Side-chain edits in a minibinder against a Massilia nucleoside diphosphate kinase regulator

The starting design is a helical minibinder of 64 residues, modelled with its second and third helices against the strands and neighbouring loops of the nucleoside diphosphate kinase regulator from Massilia. All structures and effects on binding described here are computed predictions, and none has been measured.

Target sequence: MTHKLPRIFVSSTDFERLMARLRALPIADADRLQGLADELDRADVRDCRAMPADVVMMGSTVTFAIGTGADLTLTLVYPDEMDGQADRISVFAPVGSALLGLPVGARIEWPRPDGLTQLITIKQVS

Starting design: MSEREWEELLRALRENEERLKRNPSAMIPLGRRFGIRADELLDFYLYPLTPDEYVRRLRRRRAR

The two are predicted to dock like this:
């Protein structure tokens, strides 16, 4: 018996704002973000009051580890909220897209150029 | 970035490589100093890059 990866959880507010931003993108950006659009299409969309407490949402501060390395903490934002801050990551950047809607404990497989897989592990969401 | 700023970044990465790899949050002040986004900083950790390789990758990425 194989287990499927769970659907991501997205608040109804975040879902509508993300979809609106994706629809407004230039063609060059839209192809790159098709994976995020697909994830949103199959997401478990909930009212914000029904969202699990440990799930990455827009505006969440996320602590995660890359491989066996020490933790890194970044805040997930829309591109216009970056404000030049190096500790903010756009939801439209590849790692930002991968974090959205996942709970503490989730593991994300990240392909490396050498053919090996890097692992991103979500440690804390606040 | 000017050529001088690229050289300063490379020196900082070379001189601090072990500390930066032990403590990825230490890259945040470096990113702020050089105007490097979090997604750009993460390449240093997602891929097995030396400081030289990282700076070359970042310069290539920004040339687009």
């Amino acid at each position: 018996m194989t287990h499927k990866l769970p659907r991501i959880f997205v608040s109804s507010t975040d879902f509508e704002r993300l979809m609106a931003r994706l629809r407004a993108l230039p063609i060059a950006d839209a192809d790159r973000l098709q994976g995020l659009a697909d994830e949103l299409d199959r997401a478990d969309v909930r009212d914000c009051r029904a969202m699990p407490a440990d799930v990455v949402m827009m505006g969440s501060t996320v602590t995660f580890a890359i491989g066996t390395g020490a933790d890194l903490t970044l805040t997930l934002v829309y591109p216009d909220e970056m404000d030049g801050q190096a500790d903010r990551i756009s939801v439209f950047a590849p790692v930002g897209s991968a974090l959205l809607g996942l709970p503490v404990g989730a593991r994300i497989e990240w392909p490396r150029p050498d053919g090996l897989t890097q692992l991103i592990t979500i440690k804390q969401v606040s | 970035m000017s050529e001088r700023e690229w050289e300063e970044l490379l020196r900082a990465l070379r001189e601090n490589e072990e500390r930066l790899k032990r403590n990825p949050s230490a890259m945040i002040p470096l990113g702020r100093r050089f105007g490097i986004r979090a997604d750009e900083l993460l390449d240093f950790y997602l891929y097995p890059l030396t400081p030289d390789e990282y700076v070359r990758r970042l310069r290539r990425r920004r040339a687009r």

Helix 3 supplies most of the interface. Its Ala38, Leu42, Tyr45 and Leu46 lie along a hydrophobic surface formed mainly by the target's strands, while its Asp39 meets target Ala93 and its Tyr47 reaches target Trp110. Just past that helix, binder Pro48 rests against target Arg112. From helix 2, Pro24 sits by target Ala70 and Leu72, and Ile28 by target Ala86 and Asp87.

1. The p.Leu46Val variant is set against the starting design, and its predicted binding is inferior. In helix 3, Leu46 nestles against target Ile66, Trp110 and Ile120; with valine, the binder cannot be placed reliably. Valine is shorter and branches at the beta carbon, so it probably falls short of this hydrophobic patch and suits the helix less well.

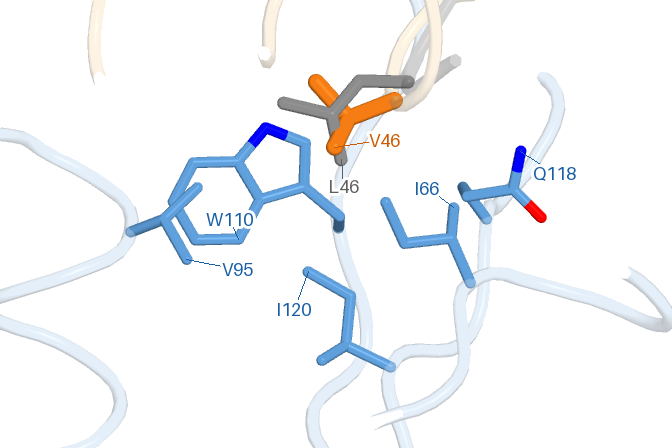
The p.Leu46Val site, with the old side chain in gray, the new one in orange, and target residues including Ile66, Trp110 and Ile120 in blue. The close-ups each come from a single predicted structure, whose polar contacts are dashed; some don't hold up in repeat predictions, and the text doesn't count them.

2. Adding p.Tyr45Lys to the binder is expected to weaken binding. Binder Tyr45 leans on target Ile66 and has a backbone hydrogen bond with target Gln118. The lysine variant yields no trustworthy complex. A backbone bond could in principle survive the edit, so the likelier cost is trading a broad ring for a flexible, charged chain beside a nonpolar residue.

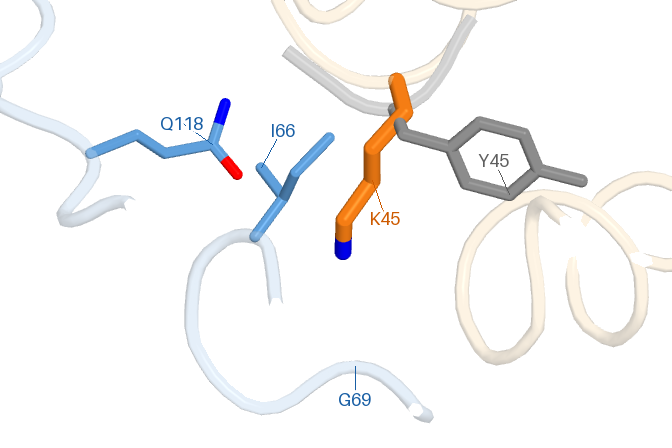
The p.Tyr45Lys site with target Ile66, Gly69 and Gln118.

3. The modelling suggests that p.Ala38Thr loosens binding relative to the starting design. The methyl group of binder Ala38 tucks against Leu74 and Ile89 on the target's strands, and with threonine the docking becomes uncertain. The helix may approach too closely here to admit a branched side chain with a hydroxyl to satisfy.

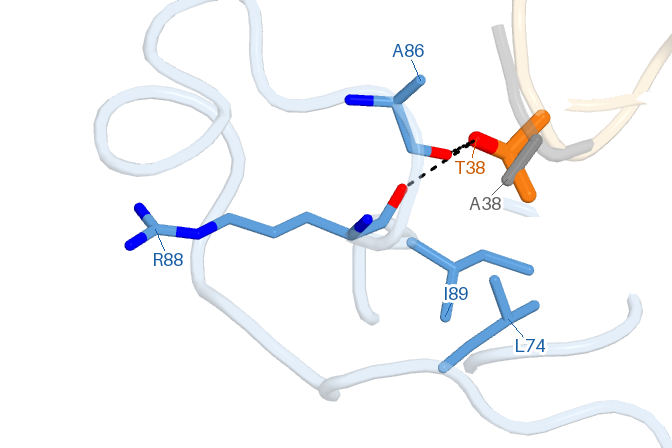
The p.Ala38Thr site with target Leu74, Ala86, Arg88 and Ile89.

4. Compared with the starting design, the binder carrying p.Leu42Ala shows a large loss of predicted affinity. Leu42 reaches from helix 3 into a hydrophobic cluster of target Phe64, Leu72 and Val95. No dependable binding mode emerges with alanine, which presumably leaves that space unfilled and buries much less nonpolar surface.

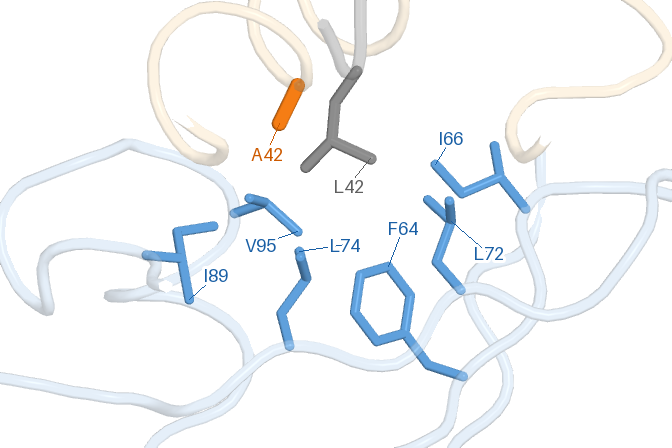
The p.Leu42Ala site with target residues including Phe64, Leu72 and Val95.

5. Set against the starting design, p.Ala38Lys/p.Leu42Phe is predicted to bind far less well. The edits replace the binder's methyl against target Leu74 and Ile89 and its leucine against target Phe64, Leu72 and Val95. Both add bulk and one adds charge, so crowding is plausible, but the complex is too uncertain to inspect and neither edit can be singled out.

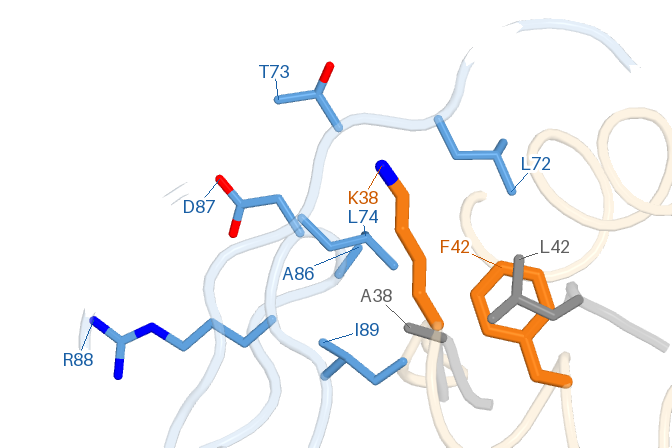
The p.Ala38Lys/p.Leu42Phe sites with target residues including Leu72, Leu74 and Ile89.

6. Introducing p.Pro24Ile is expected to make binding weaker. In helix 2, Pro24 sets its ring against target Ala70 and Leu72, whereas the isoleucine variant finds no convincing position on the target. Hydrophobicity alone seems insufficient; proline's compact shape or its restraint on the backbone may be what matters.

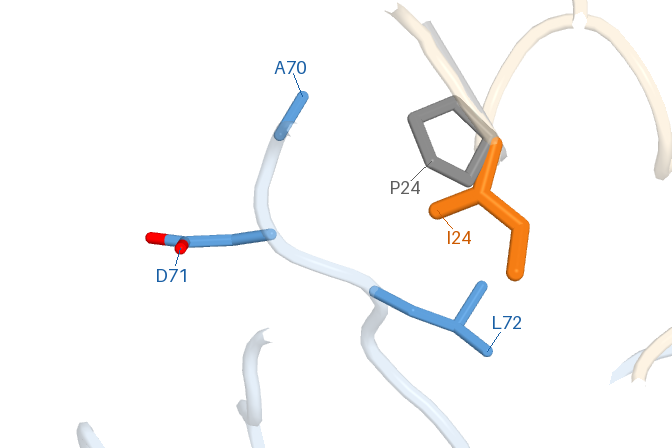
The p.Pro24Ile site with target Ala70, Asp71 and Leu72.

7. The modelling suggests that p.Ala38Pro loosens binding, leaving the starting design as the best design so far. The binder's placement is unresolved, so I cannot say whether proline keeps alanine's contacts with target Leu74 and Ile89. Like threonine, it may be too large for the site, and it also removes a backbone NH.

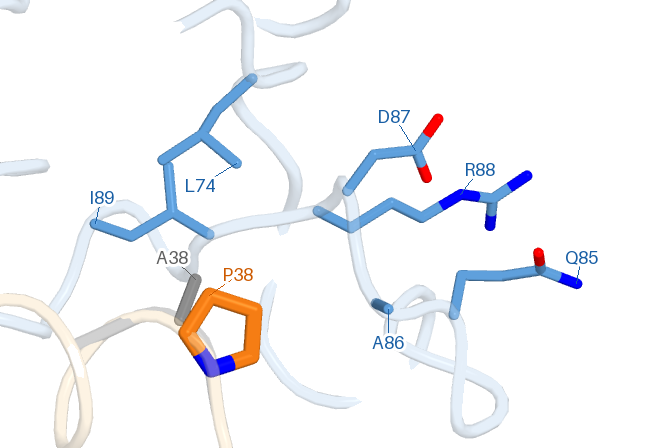
The p.Ala38Pro site with target residues including Leu74, Arg88 and Ile89.

8. Compared with the best design so far, the binder carrying p.Ser25Asn gains predicted affinity. Ser25 in helix 2 only grazes target Leu72. Asparagine lies against that leucine and hydrogen-bonds to the target backbone on either side, at Asp71 and Thr73. Its longer reach and its amide, both donor and acceptor, appear well matched to this stretch of main chain. The edit is carried forward.

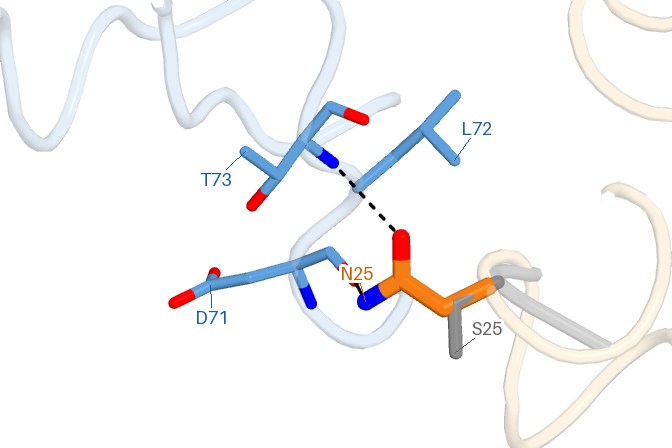
The p.Ser25Asn site with target Asp71, Leu72 and Thr73.

9. The p.Ile36Leu/p.Pro48Gly variant is set against the best design so far, and its computed binding is superior. Both positions lie in binder loops. Residue 36 remains at the fringe of target Ala86, while Gly48 gives up most of proline's contact with target Arg112. Elsewhere, binder Tyr45 regains the contact with target Ile66 that it had at the start. The loops may let helix 3 settle differently, but their own contacts do not explain the gain. Both edits are kept, with the credit unassigned.

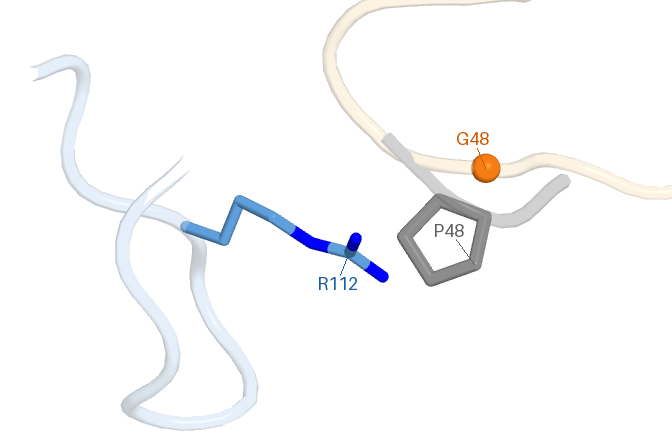
The p.Pro48Gly site with target Arg112.

10. Adding p.Asn25Ser/p.Tyr47Phe is expected to make binding much weaker. Binder Ser25 loses the hydrogen bonds to the target backbone. Binder Tyr47 hydrogen-bonds to target Trp110 and lies against Trp110, Arg112 and Pro113, but phenylalanine, lacking the hydroxyl, retains only Pro113. A new contact between binder Ile28 and target Leu72 does not compensate. Variant 8 suggests that the serine costs something, though the phenylalanine's share is unknown.

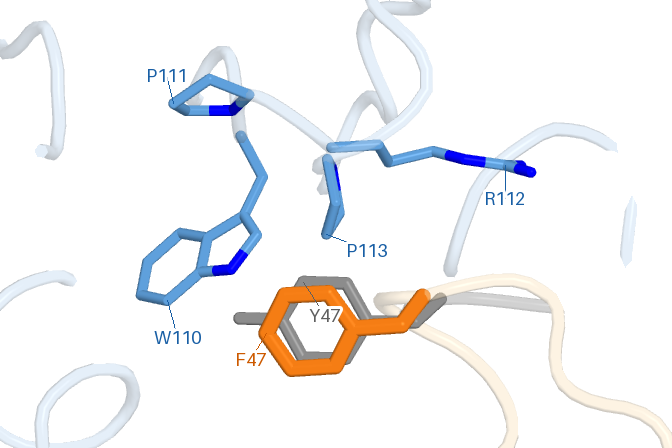
The p.Tyr47Phe site with target Trp110, Pro111, Arg112 and Pro113.

11. The modelled complex suggests that p.Asn25Asp greatly loosens binding. Binder Asp25 merely brushes target Asp71, Leu72 and Thr73, with none of asparagine's hydrogen bonds. The two side chains have nearly the same shape, which points to chemistry: a carboxylate cannot donate to a backbone carbonyl, and target Asp71 may repel it.

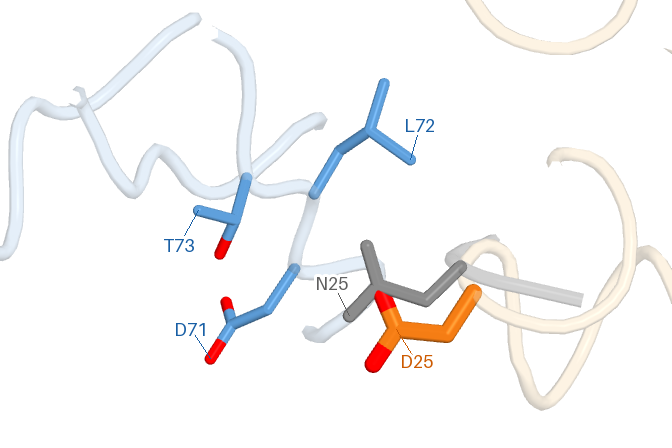
The p.Asn25Asp site with target Asp71, Leu72 and Thr73.

12. Compared with the best design so far, the binder carrying p.Gly31Ala shows a gain in computed affinity. This helix 2 position has only marginal contact with target Ala86 before and after. The differences appear elsewhere: binder Ile28 now meets target Leu72, and binder Tyr47 adds a backbone hydrogen bond with target Arg112. Alanine favors a helix more than glycine does, so it may help indirectly by steadying the fold. The edit is carried forward.

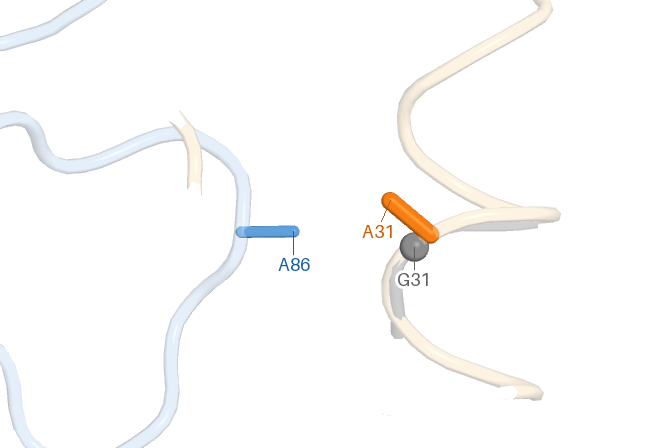
The p.Gly31Ala site with target Ala86.

13. Set against the best design so far, p.Tyr47Asp has inferior predicted binding. Binder Asp47 still touches target Pro113, but loses tyrosine's packing and hydrogen bonds with target Trp110 and Arg112. One might anticipate a salt bridge to that arginine, yet none appears. The site seems to reward the reach and surface of a hydroxyl-bearing ring over a negative charge.

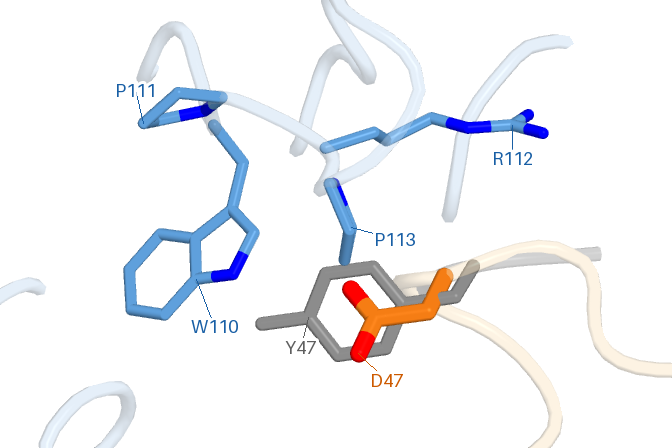
The p.Tyr47Asp site with target Trp110, Pro111, Arg112 and Pro113.

14. Adding p.Leu42Ala/p.Tyr47Asp is expected to weaken binding greatly. In the best design so far, Leu42 contacts target Phe64, Leu72, Leu74 and Val95, while Tyr47 holds target Trp110, Arg112 and Pro113. With both replaced, no credible complex is obtained. Each edit is unfavorable alone, and together they probably remove two separate anchors from helix 3.

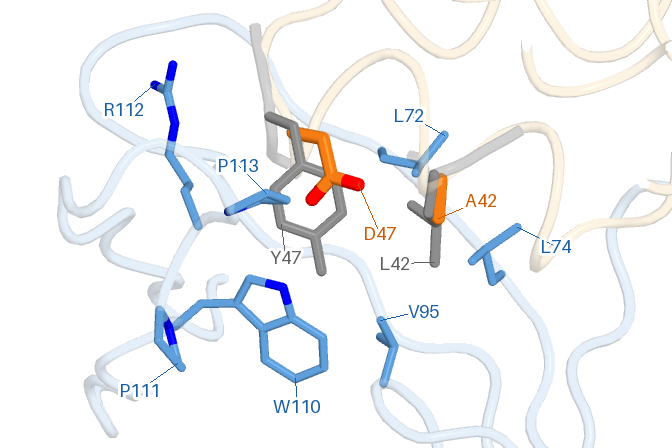
The p.Leu42Ala/p.Tyr47Asp sites with target residues including Leu72, Val95, Trp110 and Arg112.

15. The modelled complex suggests that p.Arg37Met/p.Ala38Gly loosens binding severely. In the loop before helix 3, Met37 keeps arginine's contact with target Met82 and adds target Gly84. Binder Gly38 loses alanine's snug fit against target Leu74 and Ile89 and only skims the surface. Binder Leu41 picks up target Leu72, while binder Ile28 leaves target Ala86. This looks like a shift in how the binder sits, though this variant cannot separate the two edits.

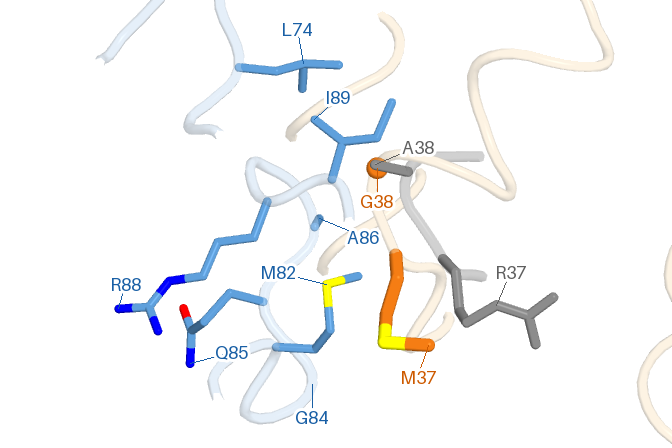
The p.Arg37Met/p.Ala38Gly sites with target residues including Leu74, Met82, Gly84 and Ile89.

16. Compared with the best design so far, the binder carrying p.Ala38Gly alone loses predicted affinity. Glycine forms a main-chain hydrogen bond to the backbone of target Arg88, and binder Asp39 gains contact with target Ile89. These apparently do not repay the loss of the methyl against target Leu74 and Ile89, and glycine may also destabilize the helix. Taken with threonine and proline, this suggests a site sized for alanine.

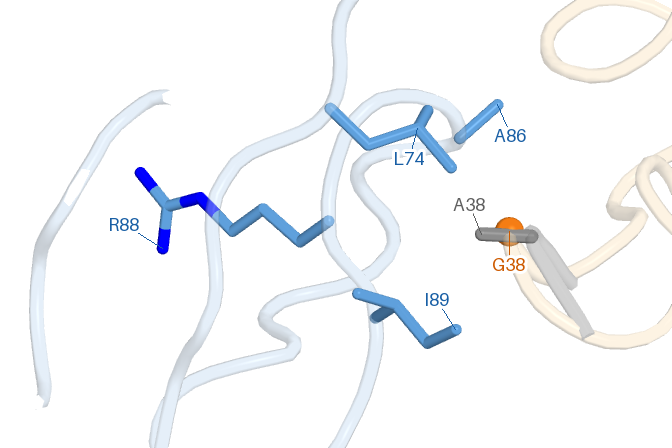
The p.Ala38Gly site with target Leu74, Ala86, Arg88 and Ile89.

17. The p.Ala31Gly/p.Arg37Met variant is set against the best design so far, and its predicted binding is inferior. Binder residue 31 still grazes target Ala86 and binder residue 37 still meets target Met82, but binder Ile28 loses target Leu72. That contact arrives with Ala31 in variant 12, so the return to glycine plausibly contributes. Met37 is never tried alone, and its effect remains open.

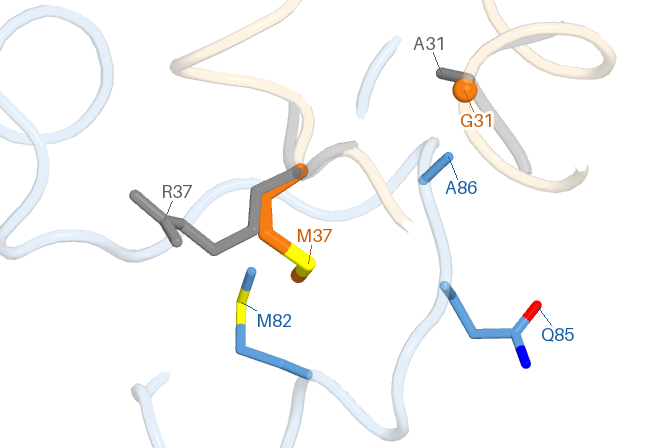
The p.Ala31Gly/p.Arg37Met sites with target Met82, Gln85 and Ala86.

The best design overall is variant 12, which carries p.Ser25Asn/p.Gly31Ala/p.Ile36Leu/p.Pro48Gly. It is predicted to bind far better than the starting design, and its interface is modelled with confidence.

Final design: MSEREWEELLRALRENEERLKRNPNAMIPLARRFGLRADELLDFYLYGLTPDEYVRRLRRRRAR

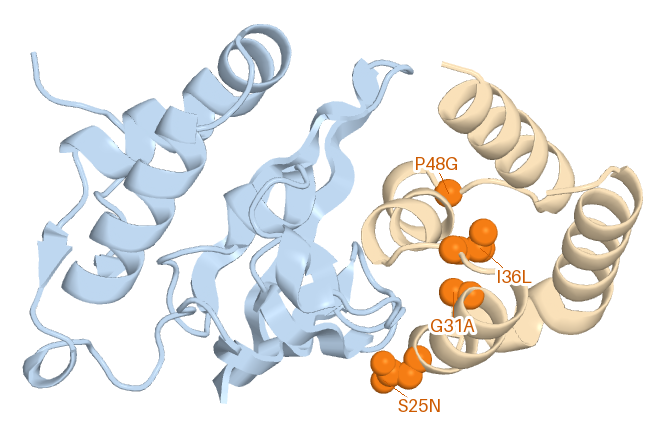
The whole final complex, with the target in pale blue, the binder in pale orange, and side chains that differ from the start as orange spheres.

Against this target, the predictions favor a helix with closely sized hydrophobic side chains: alanine at binder position 38 against target Leu74 and Ile89, leucine at 42 against target Phe64, Leu72, Leu74 and Val95, and leucine at 46 against target Ile66, Trp110 and Ile120. They also favor tyrosine at binder positions 45 and 47, the latter combining ring packing with a hydrogen bond to target Trp110. On helix 2, they favor a compact Pro24 and an Asn25 whose amide can pair with the target backbone at Asp71 and Thr73. Binder Ala31, and Leu36 with Gly48 as a pair, seem to help indirectly.

The changes to avoid in the binder, by the same predictions, are shortening Leu42 or Leu46, enlarging Ala38 or removing its methyl, replacing Pro24 with isoleucine, and introducing aspartate at 25 or 47 or lysine at 45.